Designing a nanobody against a RusA family endodeoxyribonuclease

The target is a RusA family crossover junction endodeoxyribonuclease from Betaproteobacteria.

Target sequence: MILLPYPVSANRYWRTFRNRTVRSAEATKYRKEAQLAFLLAGSKKIDGPVRVAIKFHPRANKDGGASKSRLDIDNVIKVTLDALNGLAYDDDKQVVAVSAELSTPIPCGGLTVTMEAA

Starting nanobody, numbered sequentially along the chain: EVQLVESGGGLVQPGGSLRLSCAASGRTSSIYSMGWFRQAPGQEREFVALINLRRGETDYSDSAKGRFTISRDNAKNTVYLQMNSLKPEDTGVYFCAAQEWYYGIKIYWGQGTQVTVSS

Predicted structure:
């Protein structure tokens, strides 16, 4: 189980350079944090097909309920899979199944990610 | 905020032993995992060992397996790294890291403690 910070929105994660999509400085920083989290989770790279499960923790309101101001789940999937590319697997094409669901809010939000060989 | 303070580093001959300590203070109730990383001169910081504070599970790098043991004292918010059969390639600055899960899933670092293994 890998614990990641609240994801960078796709609008800020990628930018266009010479008609190519590249990672932003914010994305590069997020990926460095993901590397450390991957190691601290005791996770190992998977060489074959991978199933990925994502729990998206919204930011908590003062009353502990989930903030309505949150990223769309498809945005979260896209950023999360990219952040783990080159860590949990060498190529996104190894991901043969992905699920994502809202989970319990936490003050600053975040992600819980689990992976298994398919 | 979480603060981490390492201690126990030093100079030791090959085959010797050291025990590193990492004392956590501040908002320690949300710490999920603690671990040790090391950095040799001219190299990147590398993973050594971890302990999951919720489940008690441990894991080690290939170079640490069989020689190093990570343990904890929850009453003191302290983790230890017992390093046996030390080799010159274990030389480096050893950093404690802690990941919290509640306030934003942040990683905190200690200042590091020097371990030198030389004949």
């Amino acid at each position: 189980m890998i614990l990641l910070p609240y994801p960078v929105s796709a609008n800020r994660y990628w930018r266009t350079f010479r008609n190519r999509t590249v990672r932003s400085a914010e994305a590069t920083k997020y990926r460095k944090e993901a590397q450390l989290a991957f190691l601290l989770a005791g996770s190992k790279k998977i060489d074959g097909p991978v199933r990925v499960a994502i729990k998206f923790h919204p930011r908590a309101n003062k009353d502990g309920g989930a903030s309505k101001s949150r990223l769309d789940i498809d945005n979260v999937i896209k950023v999360t899979l990219d952040a783990l590319n080159g860590l949990a697997y060498d190529d996104d094409k190894q991901v043969v199944a992905v699920s994502a669901e809202l989970s319990t809010p936490i003050p600053c939000g975040g992600l819980t990610v689990t992976m298994e060989a398919a | 905020e979480v603060q981490l303070v390492e201690s126990g580093g030093g100079l030791v001959q090959p085959g010797g032993s050291l025990r590193l300590s990492c004392a956590a203070s501040g908002r320690t109730s949300s710490i999920y995992s603690m671990g040790w990383f090391r950095q040799a001169p001219g190299q990147e910081r590398e993973f050594v060992a971890l302990i999951n504070l919720r489940r008690g599970e441990t894991d080690y790098s290939d170079s640490a397996k069989g020689r190093f043991t990570i343990s904890r004292d929850n009453a003191k918010n302290t983790v230890y790294l017992q390093m046996n059969s030390l080799k010159p390639e274990d030389t480096g600055v050893y950093f404690c890291a802690a990941q919290e899960w509640y306030y934003g899933i942040k990683i905190y670092w200690g200042q590091g403690t020097q371990v030198t293994v030389s004949s």

All structures and binding outcomes described here are computed predictions, not measurements.

The binder's Ile107, in CDR3, rests against Leu36 and Leu40 on a target helix. Does I107W leave predicted binding intact? No, it impairs it severely. The variant has no reliable modelled pose, so its contacts are unknown. Tryptophan is probably too bulky for the space beside the helix, and the starting design stays as the reference, the best design so far.

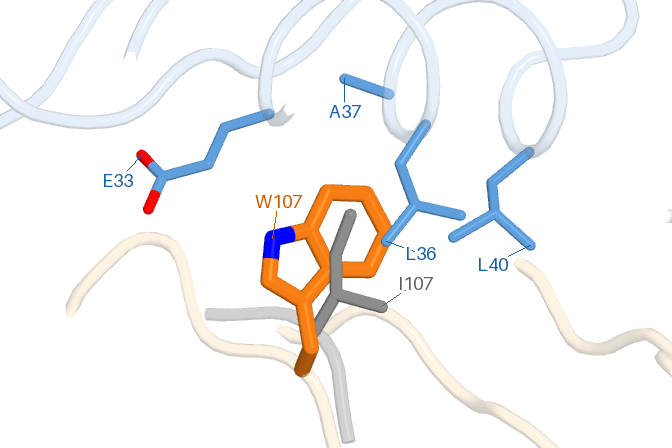
I107W beside target Glu33, Leu36, Ala37 and Leu40, with the old side chain in gray, the new one in orange and target residues in blue. The close-ups each come from a single predicted structure, whose polar contacts are dashed; the text goes by what most predictions agree on, which may be fewer bonds.

Arg55, in the binder's CDR2, makes no lasting contact with the target. Is the R55D variant predicted to be the better binder? No, it is predicted to be worse. Asp55 makes no lasting contact either, while the binder's Ala97 loses its packing against target Leu40. The charge reversal may act indirectly, but the contacts do not show how.

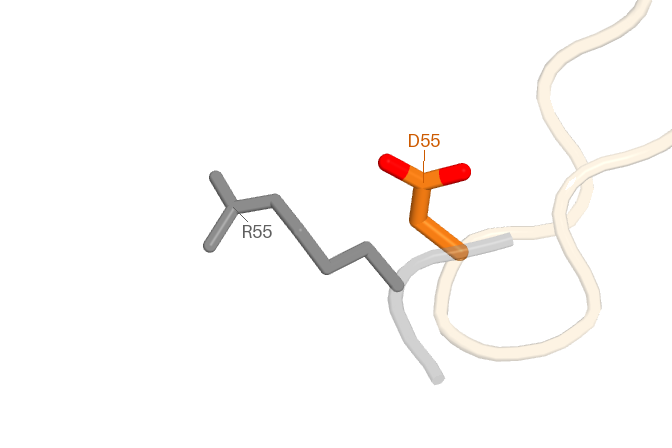
R55D, with no target residue near enough to be drawn.

The binder's Ala97, at the start of CDR3, sits against target Leu40. What is the expected effect of A97W? It is expected to diminish binding greatly, and no dependable complex emerges. Since a single methyl group already reaches that leucine, a large indole ring would probably collide with it.

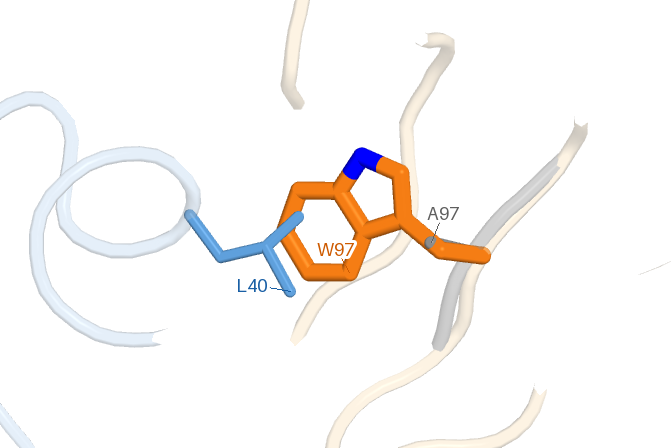
A97W overlaid on the earlier design's pose, next to target Leu40.

The binder's Arg54, in CDR2, has no stable target contact, while Gln99, in CDR3, packs against target Leu3 and hydrogen bonds to its backbone. Could R54I with Q99L give a tighter hold? Yes, the predicted hold is tighter, and both edits enter the reference.

Ile54 still has no stable contact. Leu99 gives up the hydrogen bond but touches target Leu3, Leu40 and Ala41, spanning a strand and the helix. Elsewhere, binder Tyr32 trades target Met1 for Ala41, binder Ile105 gains target Pro5, and binder Tyr102 stops packing against target Pro107. Leucine plausibly suits this nonpolar patch better than glutamine, although the gain cannot be assigned to either edit alone.

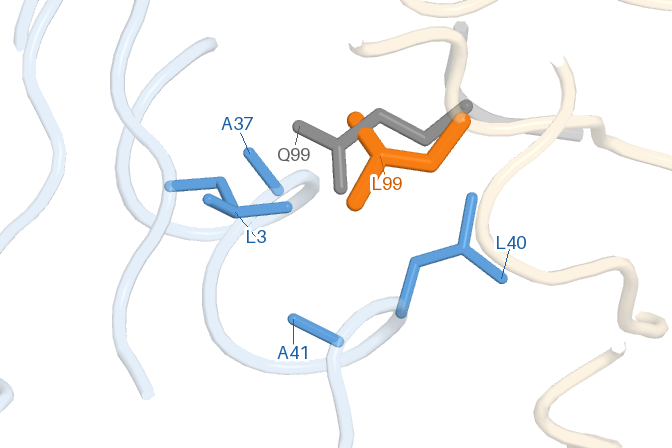
Q99L among target Leu3, Ala37, Leu40 and Ala41.

Tyr103, in CDR3, lies against Pro107 in a target loop and shares a backbone-to-backbone hydrogen bond with target Cys108. Were the binder to carry Y103H, how would it fare? It is predicted to do worse than the reference. His103 keeps both interactions, so the contacts do not explain the decline. Perhaps its smaller, more polar ring covers the proline less well.

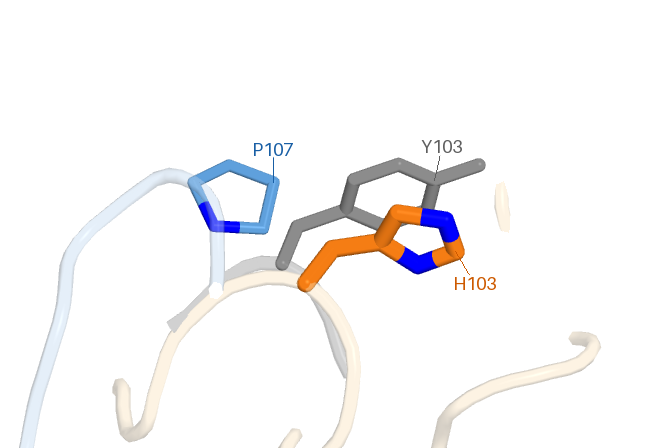
Y103H beside target Pro107.

In CDR3, Leu99 contacts target Leu3, Leu40 and Ala41, and Lys106 leans on target Cys108. Is predicted binding better after L99N with K106R, or not? It is not; it is far worse. Asn99 retains only the contact with Leu40, and Arg106 has no consistent partner on the target. A short polar amide seems poorly suited to the nonpolar patch at position 99, but either edit could contribute to the loss.

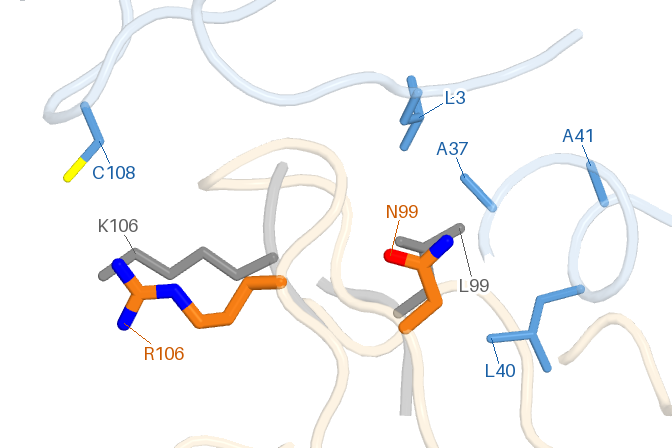
L99N and K106R with target Leu3, Ala37, Leu40, Ala41 and Cys108.

The reference still has Ala97 against target Leu40. Does A97F leave binding intact? No, it is predicted to impair binding badly, and the binder cannot be placed with confidence. Phenylalanine and tryptophan fail alike here as single edits, which suggests there is no room for an aromatic ring, however well its chemistry might match a leucine.

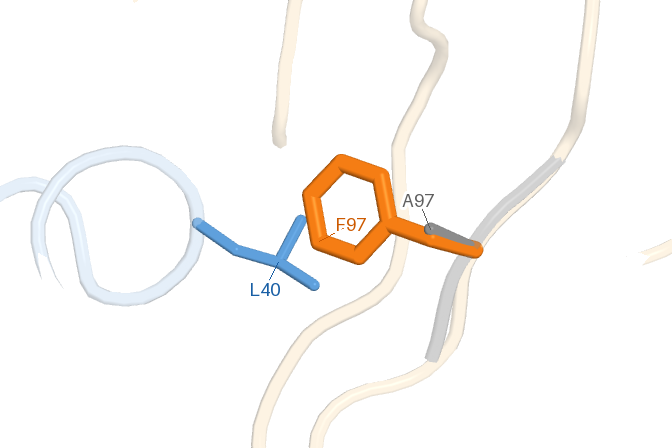
A97F overlaid on the earlier design's pose, next to target Leu40.

Met34 in CDR1 and Ala98 in CDR3 each only graze target Leu40. Is the variant with M34L and A98P predicted to be the better binder? No, it is predicted to be much worse, with no trustworthy pose. Proline removes a backbone hydrogen bond donor and could distort the base of CDR3, while leucine could alter the nanobody's internal packing. The two effects cannot be separated.

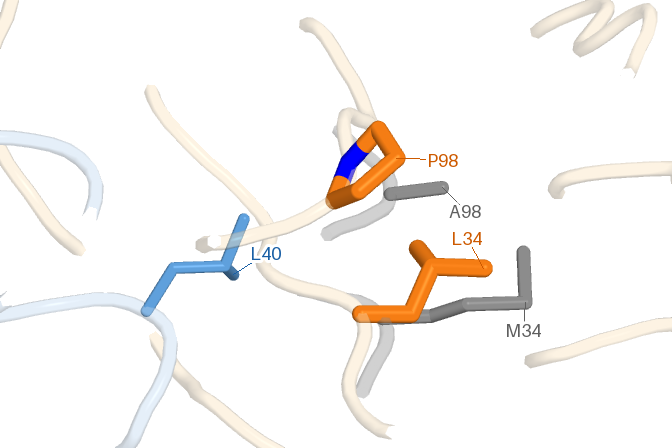
M34L and A98P overlaid on the earlier design's pose, near target Leu40.

Gly35, in CDR1, brushes target Leu40, and Gly104, in CDR3, lightly touches the target loop at Ile106, Cys108 and Gly109. What is the expected effect of G35L with G104Y? The pair is expected to diminish binding sharply, and no convincing bound arrangement is found. Glycine fits tight spaces and permits unusual backbone angles, so a large side chain at either site could crowd the interface or reshape the binder.

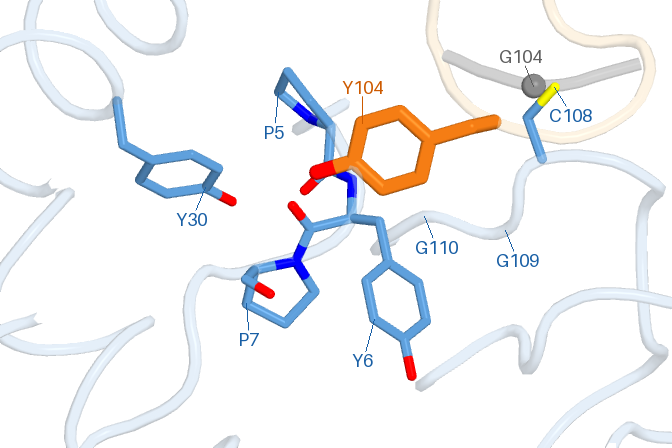
G104Y overlaid on the earlier design's pose, among target Pro5, Tyr6, Pro7, Tyr30, Cys108, Gly109 and Gly110.

Asp59, in CDR2, forms a salt bridge with Lys44 in a target loop. Could D59N give the binder a tighter hold? No, the modelled hold is far looser. Asn59 makes only glancing contact with target Gly42 and Lys44. Because asparagine is nearly the same size as aspartate but neutral, this single edit points to the negative charge as the important feature.

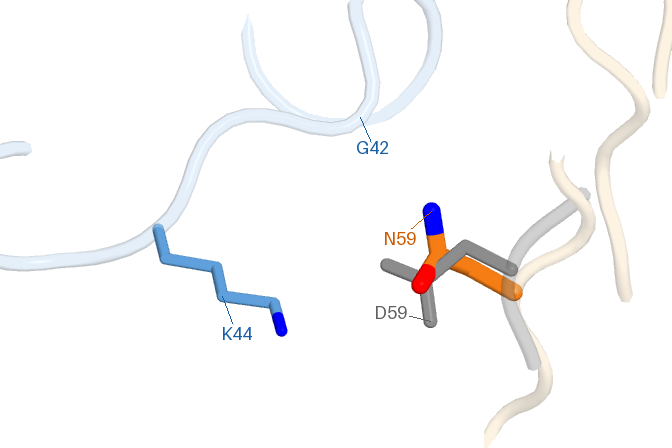
D59N near target Gly42 and Lys44.

Leu50, also in CDR2, nestles against target Leu40. Were the binder to carry L50E, how would it compare with the reference? It is predicted to fare far worse, and its position on the target becomes uncertain. Burying a carboxylate against leucine would strip away its water without supplying a compensating partner, which is a likely reason for the loss.

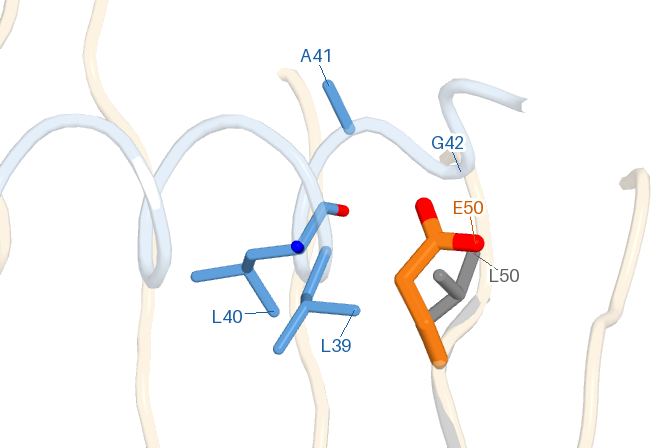
L50E overlaid on the earlier design's pose, beside target Leu39, Leu40, Ala41 and Gly42.

Tyr32, in CDR1, covers target Leu3 and Ala41, while the binder's Gly104 skims target Ile106, Cys108 and Gly109. Is binding better after Y32K with G104S, or not? No, computed binding is much worse. Lys32 keeps Leu3 but loses Ala41, and Ser104 now packs against Cys108. Lysine may be a poor substitute for a broad aromatic face, or serine may strain the loop. Either way, the added contact does not rescue the variant.

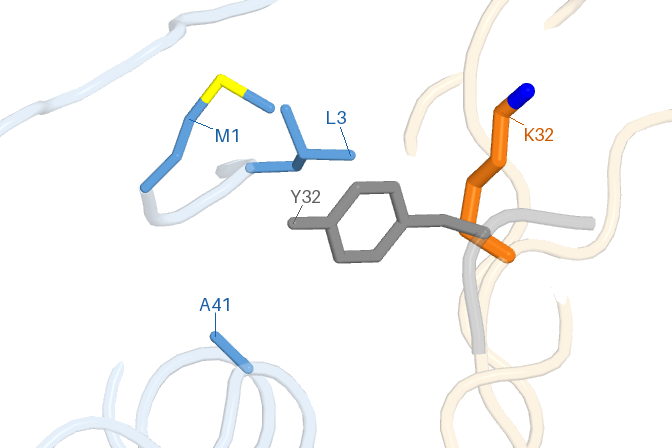
Y32K with target Met1, Leu3 and Ala41.

In the reference, Leu99 meets target Leu3, Leu40 and Ala41, and the binder's Ile107 meets target Leu36 and Ala37. Does L99F with I107L leave binding intact? No, predicted binding is heavily impaired, with no pose firm enough to read contacts from. Both edits preserve hydrophobic character, so shape is the likelier problem: the larger ring at 99, the shifted branch at 107, or both.

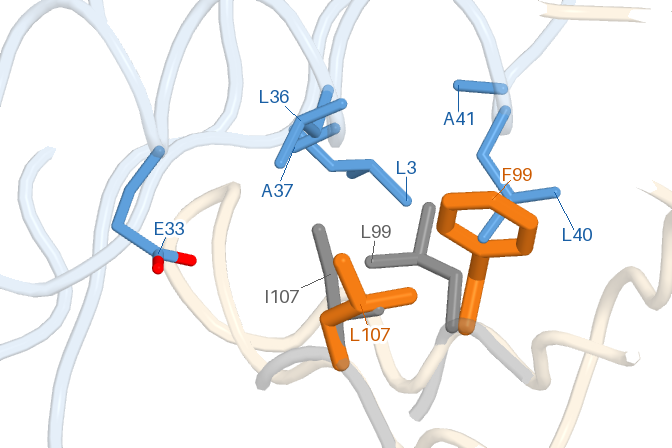
L99F and I107L overlaid on the earlier design's pose, with target Leu3, Glu33, Leu36, Ala37, Leu40 and Ala41.

Tyr102, in CDR3, has only marginal contact with target Ile106 and Pro107. Is the Y102G variant predicted to be the better binder? Yes, it is predicted to be better, and it becomes the reference. Gly102 touches the same two residues just as lightly, but its neighbors gain packing: binder Trp101 against target Thr112, and binder Tyr103 against target Cys108. Replacing a little-used ring with flexible glycine may let the loop settle more closely onto the target.

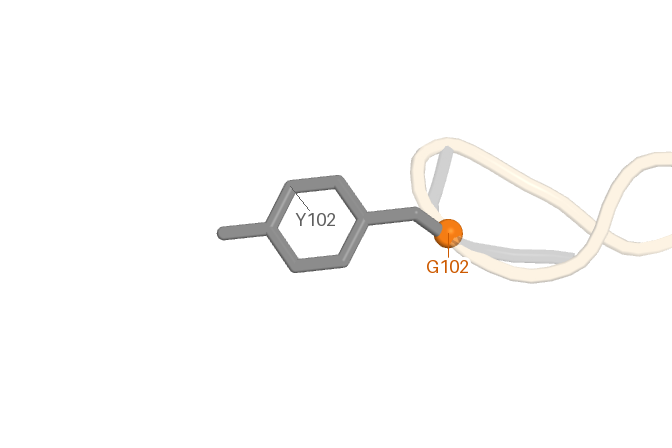
Y102G, with no target residue close enough to appear.

Trp101, in CDR3, now lies against Leu3 and Thr112, both on target strands. What is the expected effect of W101F? It is expected to enhance binding, and the edit joins the reference. Phe101 keeps both contacts, and the binder's Tyr32 regains target Met1. The smaller ring may fit this surface more comfortably and leave room for nearby side chains.

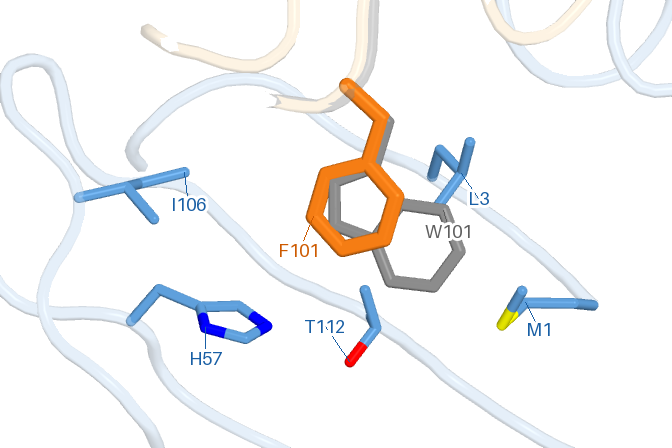
W101F among target Met1, Leu3, His57, Ile106 and Thr112.

The binder's Tyr32 now contacts target Met1, Leu3 and Ala41, while its Ile107 contacts target Leu36 and Ala37. Could Y32G with I107P tighten the hold? No, the predicted hold is much looser, and no credible complex results. Glycine removes the aromatic surface at one site, and proline constrains the backbone at the other. Either could account for the loss, and neither edit is kept.

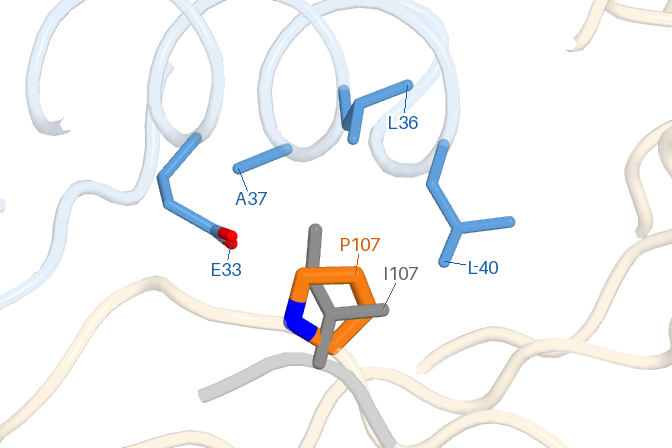
I107P overlaid on the earlier design's pose, beside target Glu33, Leu36, Ala37 and Leu40.

Which design is best overall? It is the one carrying R54I, Q99L, W101F and Y102G, which is predicted to bind far better than the starting nanobody and has a confidently modelled interface.

Final sequence: EVQLVESGGGLVQPGGSLRLSCAASGRTSSIYSMGWFRQAPGQEREFVALINLIRGETDYSDSAKGRFTISRDNAKNTVYLQMNSLKPEDTGVYFCAALEFGYGIKIYWGQGTQVTVSS

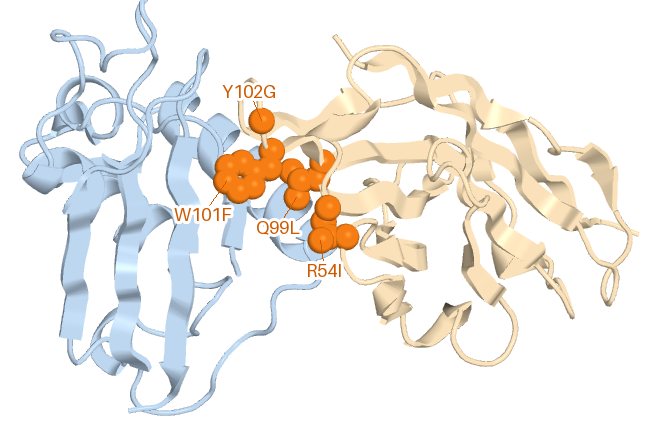
The whole final complex, with the target in pale blue, the binder in pale orange and the side chains that differ from the start as orange spheres.

What does this target want from a binder? The predictions favor a closely fitted nonpolar surface over the target helix from Leu36 to Ala41. The binder's framework residues Phe37, Phe47 and Trp109 together cover target Leu36 and Leu39, and binder Ser33 hydrogen bonds to the backbone of target Leu40, though no variant tests these four positions. Medium-sized aliphatic side chains complete the patch: binder Leu50 on target Leu40, binder Ile107 on target Leu36 and Ala37, and binder Leu99 linking the helix to target Leu3.

Around the target's strands and loops, the predictions favor aromatic rings at binder positions 32, 101 and 103, with phenylalanine preferred to tryptophan at 101 and tyrosine to histidine at 103. Glycine does better than tyrosine at 102. The binder's Ile105, also unedited, supplies broad nonpolar contact with target Leu3, Leu4, Pro5, Gly110 and Leu111. A negative charge at binder position 59 is strongly favored as the partner for target Lys44.

The predictions argue against aromatic bulk at binder position 97, tryptophan at 107, glutamate at 50 and aspartate at 55. With less certainty, because the edits come in pairs, they also discourage proline at 98 or 107, enlarging Gly35 or Gly104, removing the ring at 32, and placing a polar or aromatic residue at 99. Overall, they favor hydrophobic side chains sized to the available space, with the salt bridge preserved.